# Side-chain swaps in a nanobody against FliS

A tryptophan, flanked by methionine, threonine and alanine, marks a helical surface on the flagellar export chaperone FliS from Nocardioidaceae. That surface is the target of a 122-residue nanobody. Every structure and binding outcome here comes from computation, and nothing has been measured.

Target sequence: MNALTAHAAYQSNAVSTASPARLLVMLLERLVLDVERGRGAQQLGDWESAHKHLIHAQDIVLELESSLQVDKMQGGAELAALYAFLRNQLVQANIRRDPQLSTEALGLAQQMCDTWREAAMAAAIQ

Starting nanobody: EVQLVESGGGVVQPGRSLRLSCAASGFSVSSYLMHWVRQAPGKGLEWIGNIDSGGLTIYNPSLKSLVTISRDDSTNTLYLQMNSLRAEDTAIYYCARLRVDIEIHGLVMDSWGKGTLVTVSS

Backbone model:
């Protein structure tokens, strides 16, 4: 599996129907799903499935890192540090086959996704 | 109008503890995902951990036994407690708020202060 194939399929669909903001939400939601599935597979001892999901999660975080315009926004370096941490956490969770590391990564991914969803909900109500 | 002001740094001996503060104005720290990050001399930024609106904390595993993040909503202040300090903990420490920027349609991490320098030296 490679991130470019998954990302390209996602972008193709999104370019035809969704804004840049919606693309980010969809990537964050997919990240959460990947980590959830990876952890679930780890808890069942299905290491091959766990590996597939956690690799895909790492590829999504790498895409977030590579698309970040660090020089164009205040706090970009701090956000890049957060993404780098999350990607490494997913690497370690996969290598060590450690569902606790996956649980911590899932919590962070969910917090990021929730931050975006809350902002989208506030904007829609206004 | 949004400000984050870090304080509490200084020179400490190895093995000692130190509590850093992040005073916020222009927003409520209890309404956002708040983070601590640090930068050691000659190194890139390293994420330490966070605390969300419900009080849930997540930490960098390499630091988990050494740090505790908390906040005081009545003073609108975020804290980083550091224990058993080592020379490699020498860094400038920053707090940051995660939010959404409508204009760029993305996540943004605000870091408005100069940070607070912690030097661990014998």
């Amino acid at each position: 599996m490679n991130a470019l194939t998954a990302h390209a399929a996602y972008q193709s669909n999104a370019v035809s129907t969704a804004s840049p903001a919606r693309l980010l939400v969809m990537l964050l939601e997919r990240l959460v799903l990947d980590v959830e599935r990876g952890r679930g597979a780890q808890q069942l001892g299905d290491w091959e499935s766990a590996h597939k999901h956690l690799i895909h999660a790492q590829d999504i975080v790498l895409e977030l890192e590579s698309s970040l315009q660090v020089d164009k926004m205040q706090g970009g370096a701090e956000l890049a540090a957060l993404y780098a941490f999350l990607r490494n956490q997913l690497v370690q969770a996969n290598i060590r086959r450690d569902p606790q590391l996956s649980t911590e990564a899932l919590g962070l991914a969910q917090q990021m996704c929730d931050t975006w969803r809350e902002a989208a909900m506030a904007a829609a109500i206004q | 109008e949004v400000q984050l002001v870090e304080s509490g740094g200084g020179v400490v001996q190895p093995g000692r503890s130190l509590r850093l503060s992040c005073a916020a104005s222009g927003f409520s720290v209890s309404s956002y995902l708040m983070h601590w990050v640090r930068q050691a001399p000659g190194k890139g930024l390293e994420w330490i951990g966070n605390i969300d609106s419900g009080g849930l904390t997540i930490y960098n595993p390499s630091l988990k036994s050494l740090v505790t993040i908390s906040r005081d909503d009545s003073t609108n202040t975020l804290y980083l407690q550091m224990n058993s300090l080592r020379a490699e903990d020498t860094a400038i420490y920053y707090c940051a708020r995660l939010r959404v920027d409508i204009e760029i349609h993305g996540l943004v991490m605000d870091s408005w202060g100069k940070g607070t320098l912690v030097t661990v030296s014998s």

Numbering runs sequentially along each chain, without an antibody scheme. The binder's CDR3 loop reaches that tryptophan, target Trp116, while its other loops and framework lie along neighbouring helical surfaces. Every swap is in the binder. Each mutant is built on and compared with the reference, the best design so far.

## Y59E/S111N

Problem: Tyr59 in CDR2 grazes target Phe85 and Glu104, while Ser111 in CDR3 hydrogen-bonds to target Glu78. Is Y59E/S111N predicted to bind better or worse than the reference?

Solution: Far worse, and the reference stands. No reliable pose emerges. Glu59 may repel target Glu104, or Asn111 may spoil a hydrogen bond suited to the shorter serine.

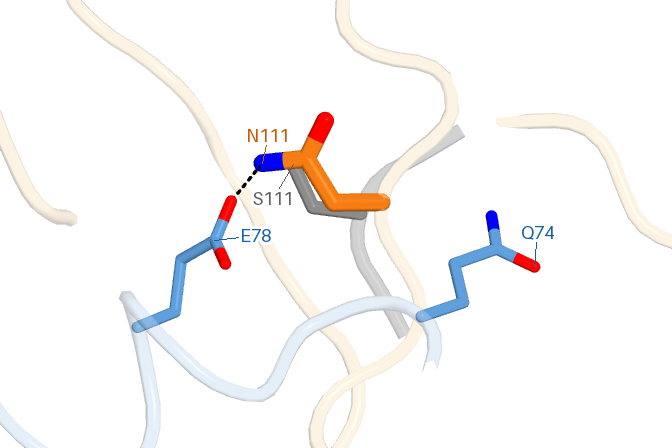
S111N beside target Gln74 and Glu78, with the old side chain gray, the new one orange and target residues blue. The close-ups each come from a single predicted structure, whose polar contacts are dashed; some don't hold up in repeat predictions, and the text doesn't count them.

## L56T/H105G

Problem: Leu56 in CDR2 brushes target Gln111, and His105 in CDR3 skims target Ala21, Leu24 and Trp116. Does L56T/H105G enhance predicted binding?

Solution: Yes, and both swaps carry forward. Thr56 still brushes target Gln111, and Gly105 stays marginally in touch with target Leu24 and Trp116. These contacts do not explain the gain, and neither swap can be credited alone.

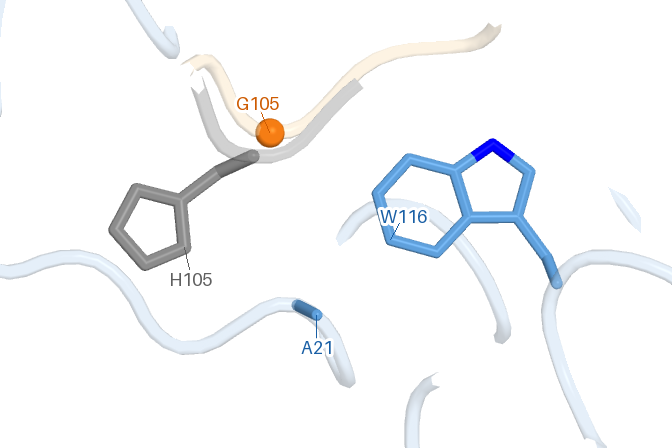
H105G beside target Ala21 and Trp116.

## I58L/L107S

Problem: Ile58 in CDR2 rests on target Gly107, Leu108 and Gln111. Leu107 in CDR3 nestles among target Leu79, Tyr83, Met112 and Trp116. Is I58L/L107S good or bad news for binding?

Solution: Very bad news in the prediction, which cannot place the binder confidently. A small polar serine probably leaves the hydrophobic pocket unfilled, although altered branching at binder position 58 may contribute.

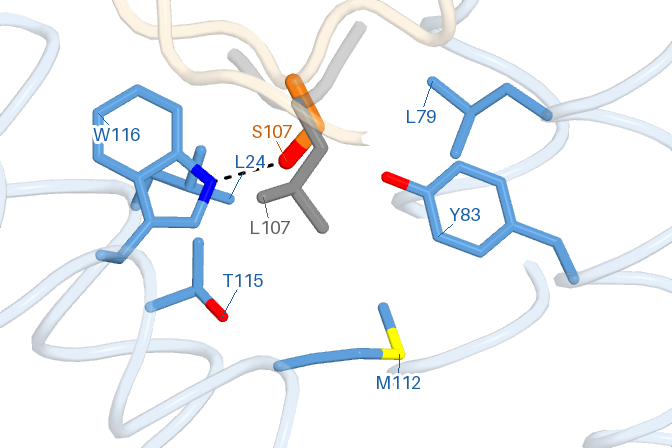
L107S among target Leu79, Tyr83, Met112 and Trp116.

## N50H/G106M

Problem: Asn50 in CDR2 hydrogen-bonds to target Gln111, and Gly106 in CDR3 grazes target Leu24 and Trp116. Report the expected outcome of N50H/G106M.

Solution: Binding is likely much impaired relative to the reference, with no dependable pose. The histidine ring may be unable to reproduce asparagine's hydrogen bond, but methionine's share is unknown.

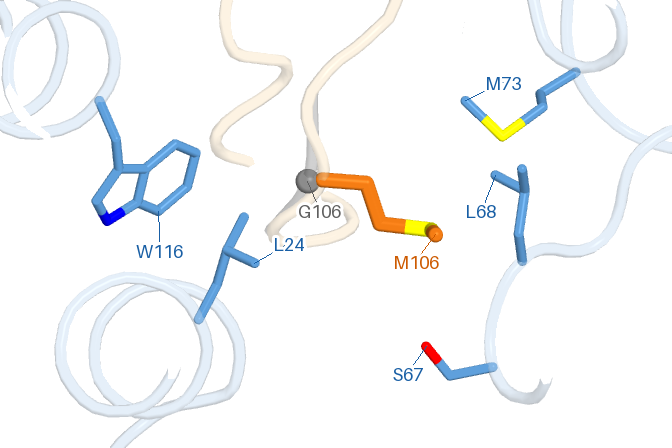
G106M near target Leu24, Ser67, Met73 and Trp116.

## L33R/L98F

Problem: Leu33 in CDR1 lies against target Gln111, and Leu98 in CDR3 just reaches target Leu79. What happens to binding with L33R/L98F?

Solution: It is predicted to get much weaker, and the binder's placement becomes uncertain. Both replacements are larger and one is charged, so crowding or a buried charge could be responsible.

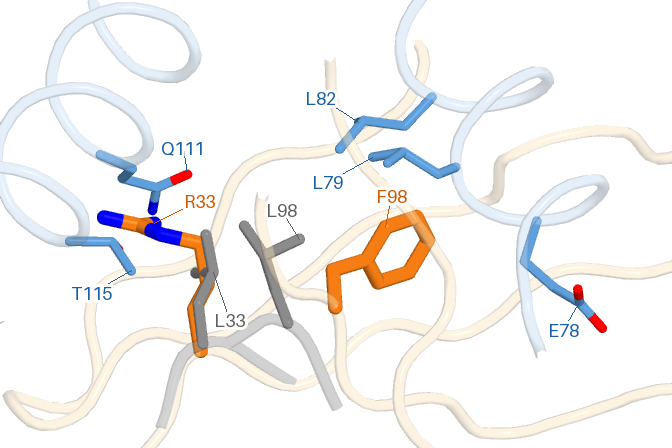
L33R/L98F laid onto the earlier design's pose, with target Glu78, Leu79, Leu82, Gln111 and Thr115.

## G105Q/M109R

Problem: In CDR3, Gly105 skims target Leu24 and Trp116, while Met109 presses against target Glu78, Leu79 and Leu82. Should G105Q/M109R bind better or worse than the reference?

Solution: Worse; predicted binding drops steeply and no convincing complex forms. Despite the nearby glutamate, arginine's charge probably suits the target's leucines poorly. Glutamine may also restrict the loop.

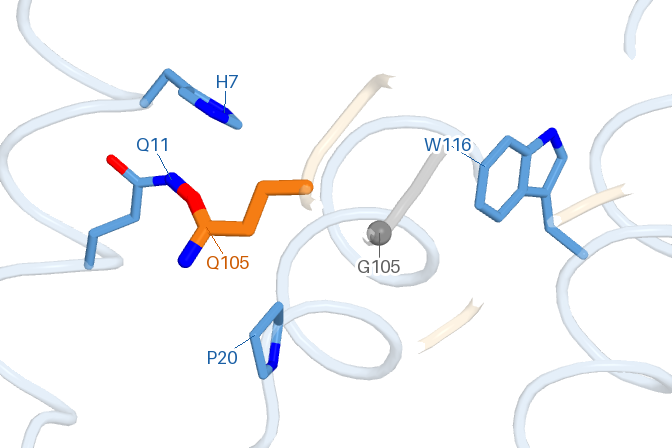
G105Q with target His7, Gln11, Pro20 and Trp116.

## L33A/G105P

Problem: Leu33 leans on target Gln111, and Gly105 lightly touches target Leu24 and Trp116. Does L33A/G105P enhance binding?

Solution: No, it greatly reduces computed binding. Pro105 settles against target Pro20, Ala21 and Trp116, but Ala33 has no lasting contact and binder Leu107 loses target Trp116. Those losses may outweigh what proline adds.

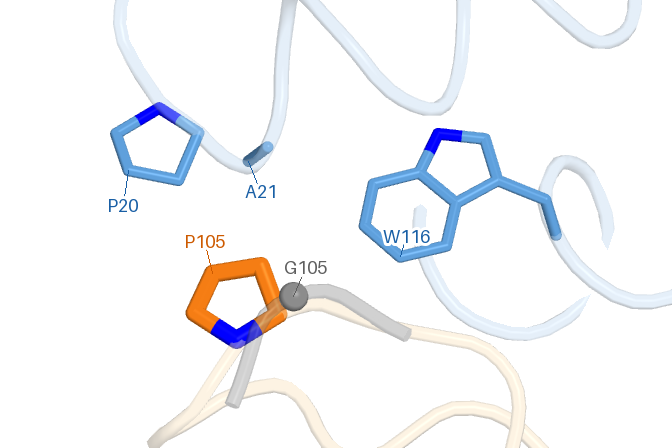
G105P beside target Pro20, Ala21 and Trp116.

## L107A

Problem: Leu107 occupies the pocket formed by target Leu79, Tyr83, Met112 and Trp116. What sort of news is L107A for binding?

Solution: Very bad news, as modelled, with no trustworthy pose. This lone swap shows that the position matters in its own right. Alanine is also nonpolar, so the pocket apparently needs leucine's bulk.

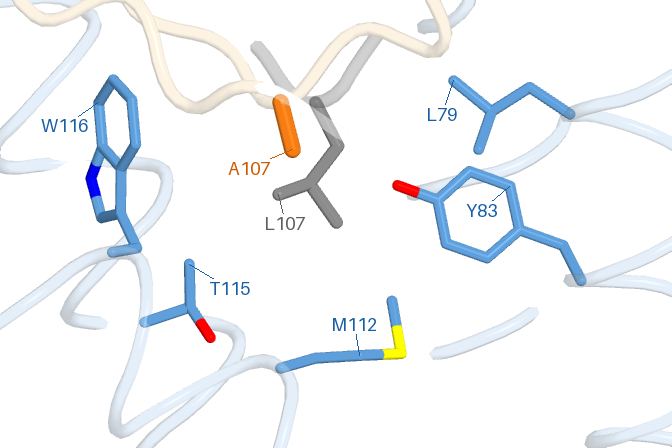
L107A among target Leu79, Tyr83, Met112 and Trp116.

## G106Q

Problem: Gly106 makes only glancing contact with target Leu24 and Trp116. Give the expected outcome of G106Q.

Solution: Binding is likely improved, and this mutant becomes the reference. Gln106 hydrogen-bonds to the backbone of target Ser67. Its long polar side chain plausibly reaches a partner that glycine cannot.

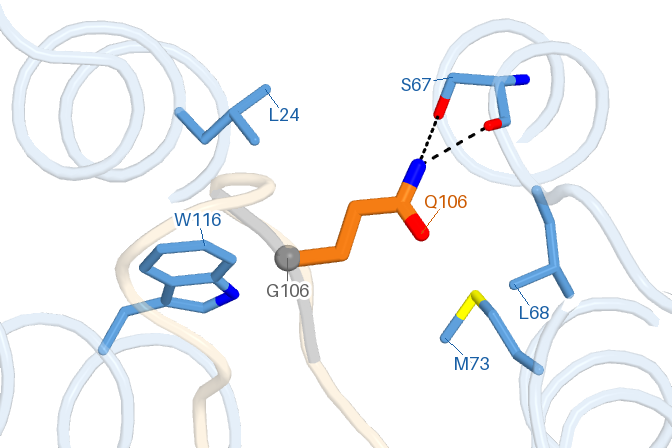
G106Q near target Leu24, Ser67, Met73 and Trp116.

## L33T/V100N

Problem: Leu33 contacts target Gln111, and Val100 in CDR3 sits against target Thr115, Trp116 and Ala119. How does binding respond to L33T/V100N?

Solution: It weakens sharply in the prediction. Thr33 only grazes target Gln111, while Asn100 keeps target Thr115 and Trp116 but loses Ala119. Both swaps trade hydrophobic packing for polarity, and either could be costly.

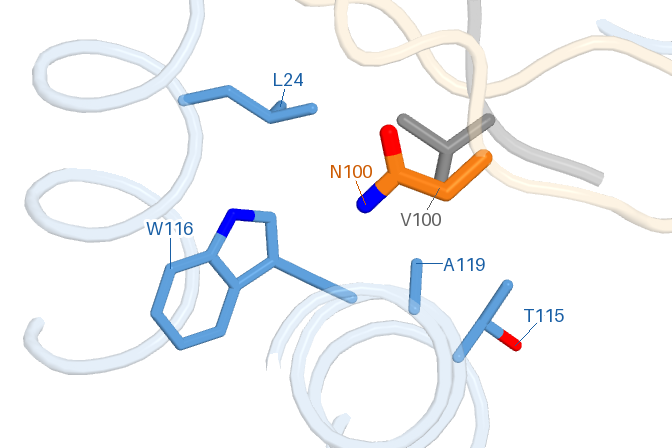
V100N with target Leu24, Thr115, Trp116 and Ala119.

## I58Y/Q106N

Problem: Ile58 covers target Gly107, Leu108 and Gln111, and Gln106 hydrogen-bonds to the backbone of target Ser67. Is I58Y/Q106N a better or worse binder than the reference?

Solution: It is predicted to be far worse, with no settled pose. Tyrosine may be too bulky to lie against the helix, and asparagine too short to reach the target backbone.

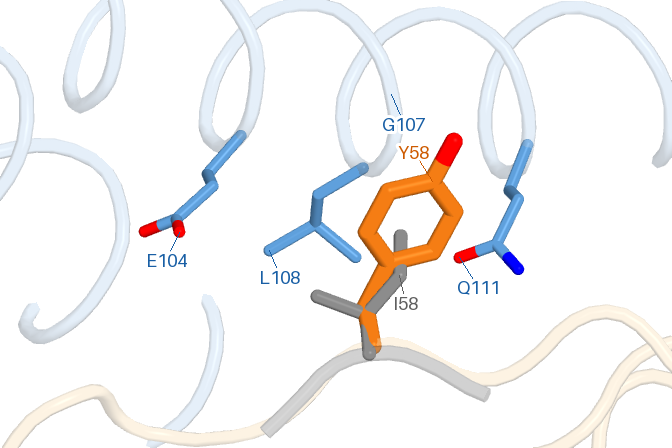
I58Y beside target Glu104, Gly107, Leu108 and Gln111.

## D52Q/L107A

Problem: Asp52 in CDR2 brushes target Gln111. In this reference, Leu107 contacts target Leu28, Leu79, Tyr83 and Met112. Does D52Q/L107A strengthen binding?

Solution: No, expected binding falls heavily and the pose is unresolved. L107A was already damaging alone and probably accounts for this. D52Q does not rescue it.

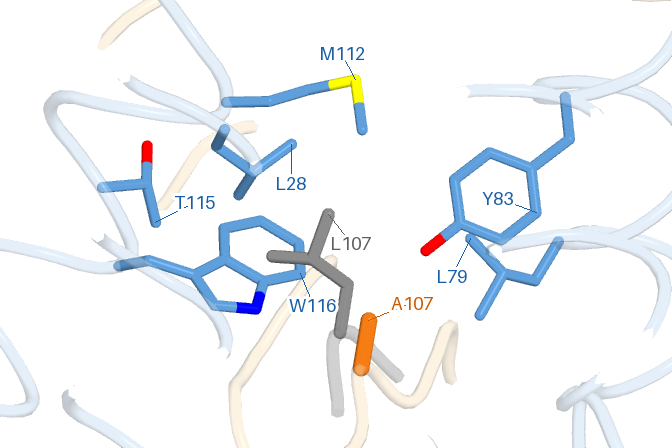
L107A among target Leu28, Leu79, Tyr83 and Met112.

## R99M/I102P

Problem: In CDR3, Arg99 skims target Thr115, and Ile102 rests on target Ala21 and Ala119. Does R99M/I102P bring good or bad news?

Solution: Bad news: predicted binding is far weaker. Met99 still skims target Thr115, but Pro102 holds no consistent contact. Proline may both sacrifice packing and bend the loop, though it is not tested alone.

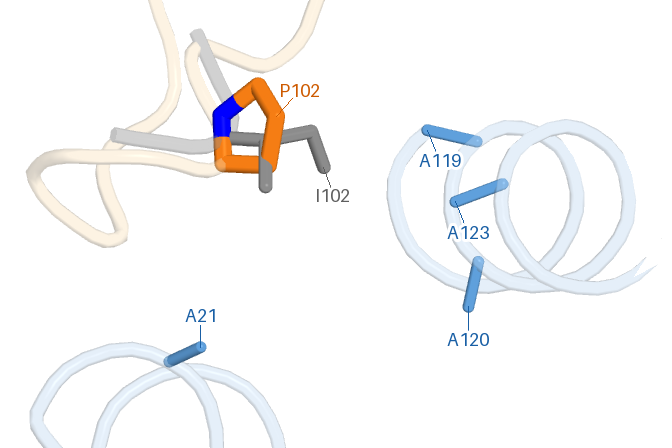
I102P near target Ala21, Ala119, Ala120 and Ala123.

## I102L/V108I

Problem: Ile102 meets target Ala21 and Ala119, while Val108, also in CDR3, lies against target Met73. State the expected outcome of I102L/V108I.

Solution: Binding is likely improved, and both swaps join the reference. Leu102 keeps the alanine contacts and adds target Trp116, while Ile108 stays on target Met73. A closer hydrophobic fit is plausible, from either swap or both.

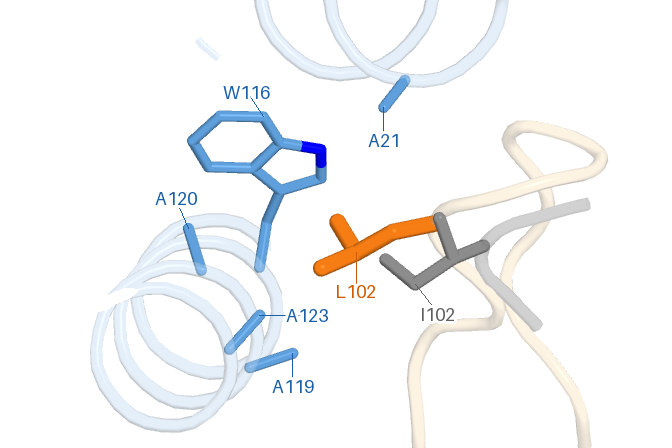
I102L near target Ala21, Trp116 and Ala119.

## N50D/S111A

Problem: Asn50 hydrogen-bonds to target Gln111. Binder Ser111 hydrogen-bonds to target Glu78 and has a backbone hydrogen bond with target Gln74. What becomes of binding with N50D/S111A?

Solution: Modelled binding gets much weaker, and no pose is credible. Aspartate replaces a hydrogen-bond donor with a charge, and alanine removes a hydroxyl, so either polar anchor may be disrupted.

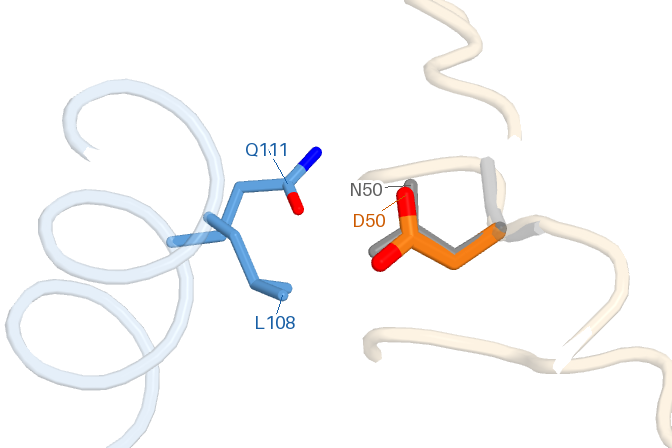
N50D laid onto the earlier design's pose, with target Leu108 and Gln111.

## V100N

Problem: Val100 now sits against target Thr115 and Trp116. Does V100N alone bind better or worse than the reference?

Solution: Far worse by prediction, so the reference stays. Asn100 retains only target Trp116 and the pose shifts, with binder Leu107 gaining target Trp116 but losing target Leu79. Valine's compact nonpolar side chain probably helps seat the loop.

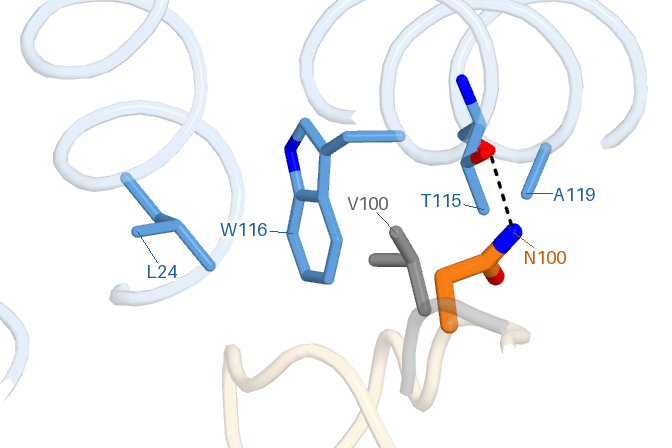
V100N beside target Leu24, Thr115, Trp116 and Ala119.

## The overall best design

The best design carries L56T/I102L/H105G/G106Q/V108I. It is predicted to bind far better than the start, with a confidently modelled interface. In this model, binder Gln106 lies against target Met73, so its earlier hydrogen bond to target Ser67 may not persist.

Final sequence: EVQLVESGGGVVQPGRSLRLSCAASGFSVSSYLMHWVRQAPGKGLEWIGNIDSGGTTIYNPSLKSLVTISRDDSTNTLYLQMNSLRAEDTAIYYCARLRVDLEIGQLIMDSWGKGTLVTVSS

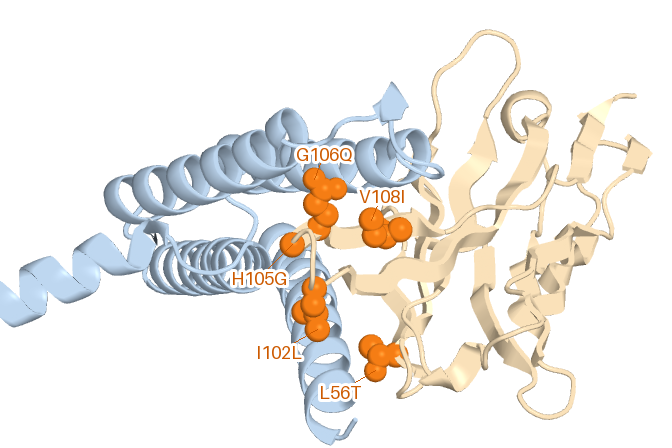
The whole final complex, with the target pale blue, the binder pale orange and side chains that differ from the start as orange spheres.

## What FliS wants from a binder

The predictions favor a hydrophobic CDR3 fitted around target Trp116 and the adjoining pocket. Single swaps give the clearest evidence: a large aliphatic Leu107 against target Leu79, Tyr83 and Met112, a compact nonpolar Val100 against target Thr115 and Trp116, and glutamine over glycine at binder position 106. Paired swaps support the binder's Leu102 with Ile108, and Thr56 with Gly105.

With less certainty, the predictions favor keeping binder Met109 on target Leu79 and Leu82, and binder Leu33 and Ile58 beside target Gln111. They also favor neutral hydrogen-bonding side chains, binder Asn50 and Ser111, opposite target Gln111 and Glu78. In the framework, Trp47 covers target Leu82, Phe85 and Leu108, and Lys64 forms a salt bridge with target Glu104, though no mutant tests them.

Above all, the predictions argue against shrinking binder Leu107 or making Val100 polar. The paired swaps further caution against new charges or bulky rings at packed positions, and against proline within this stretch of CDR3.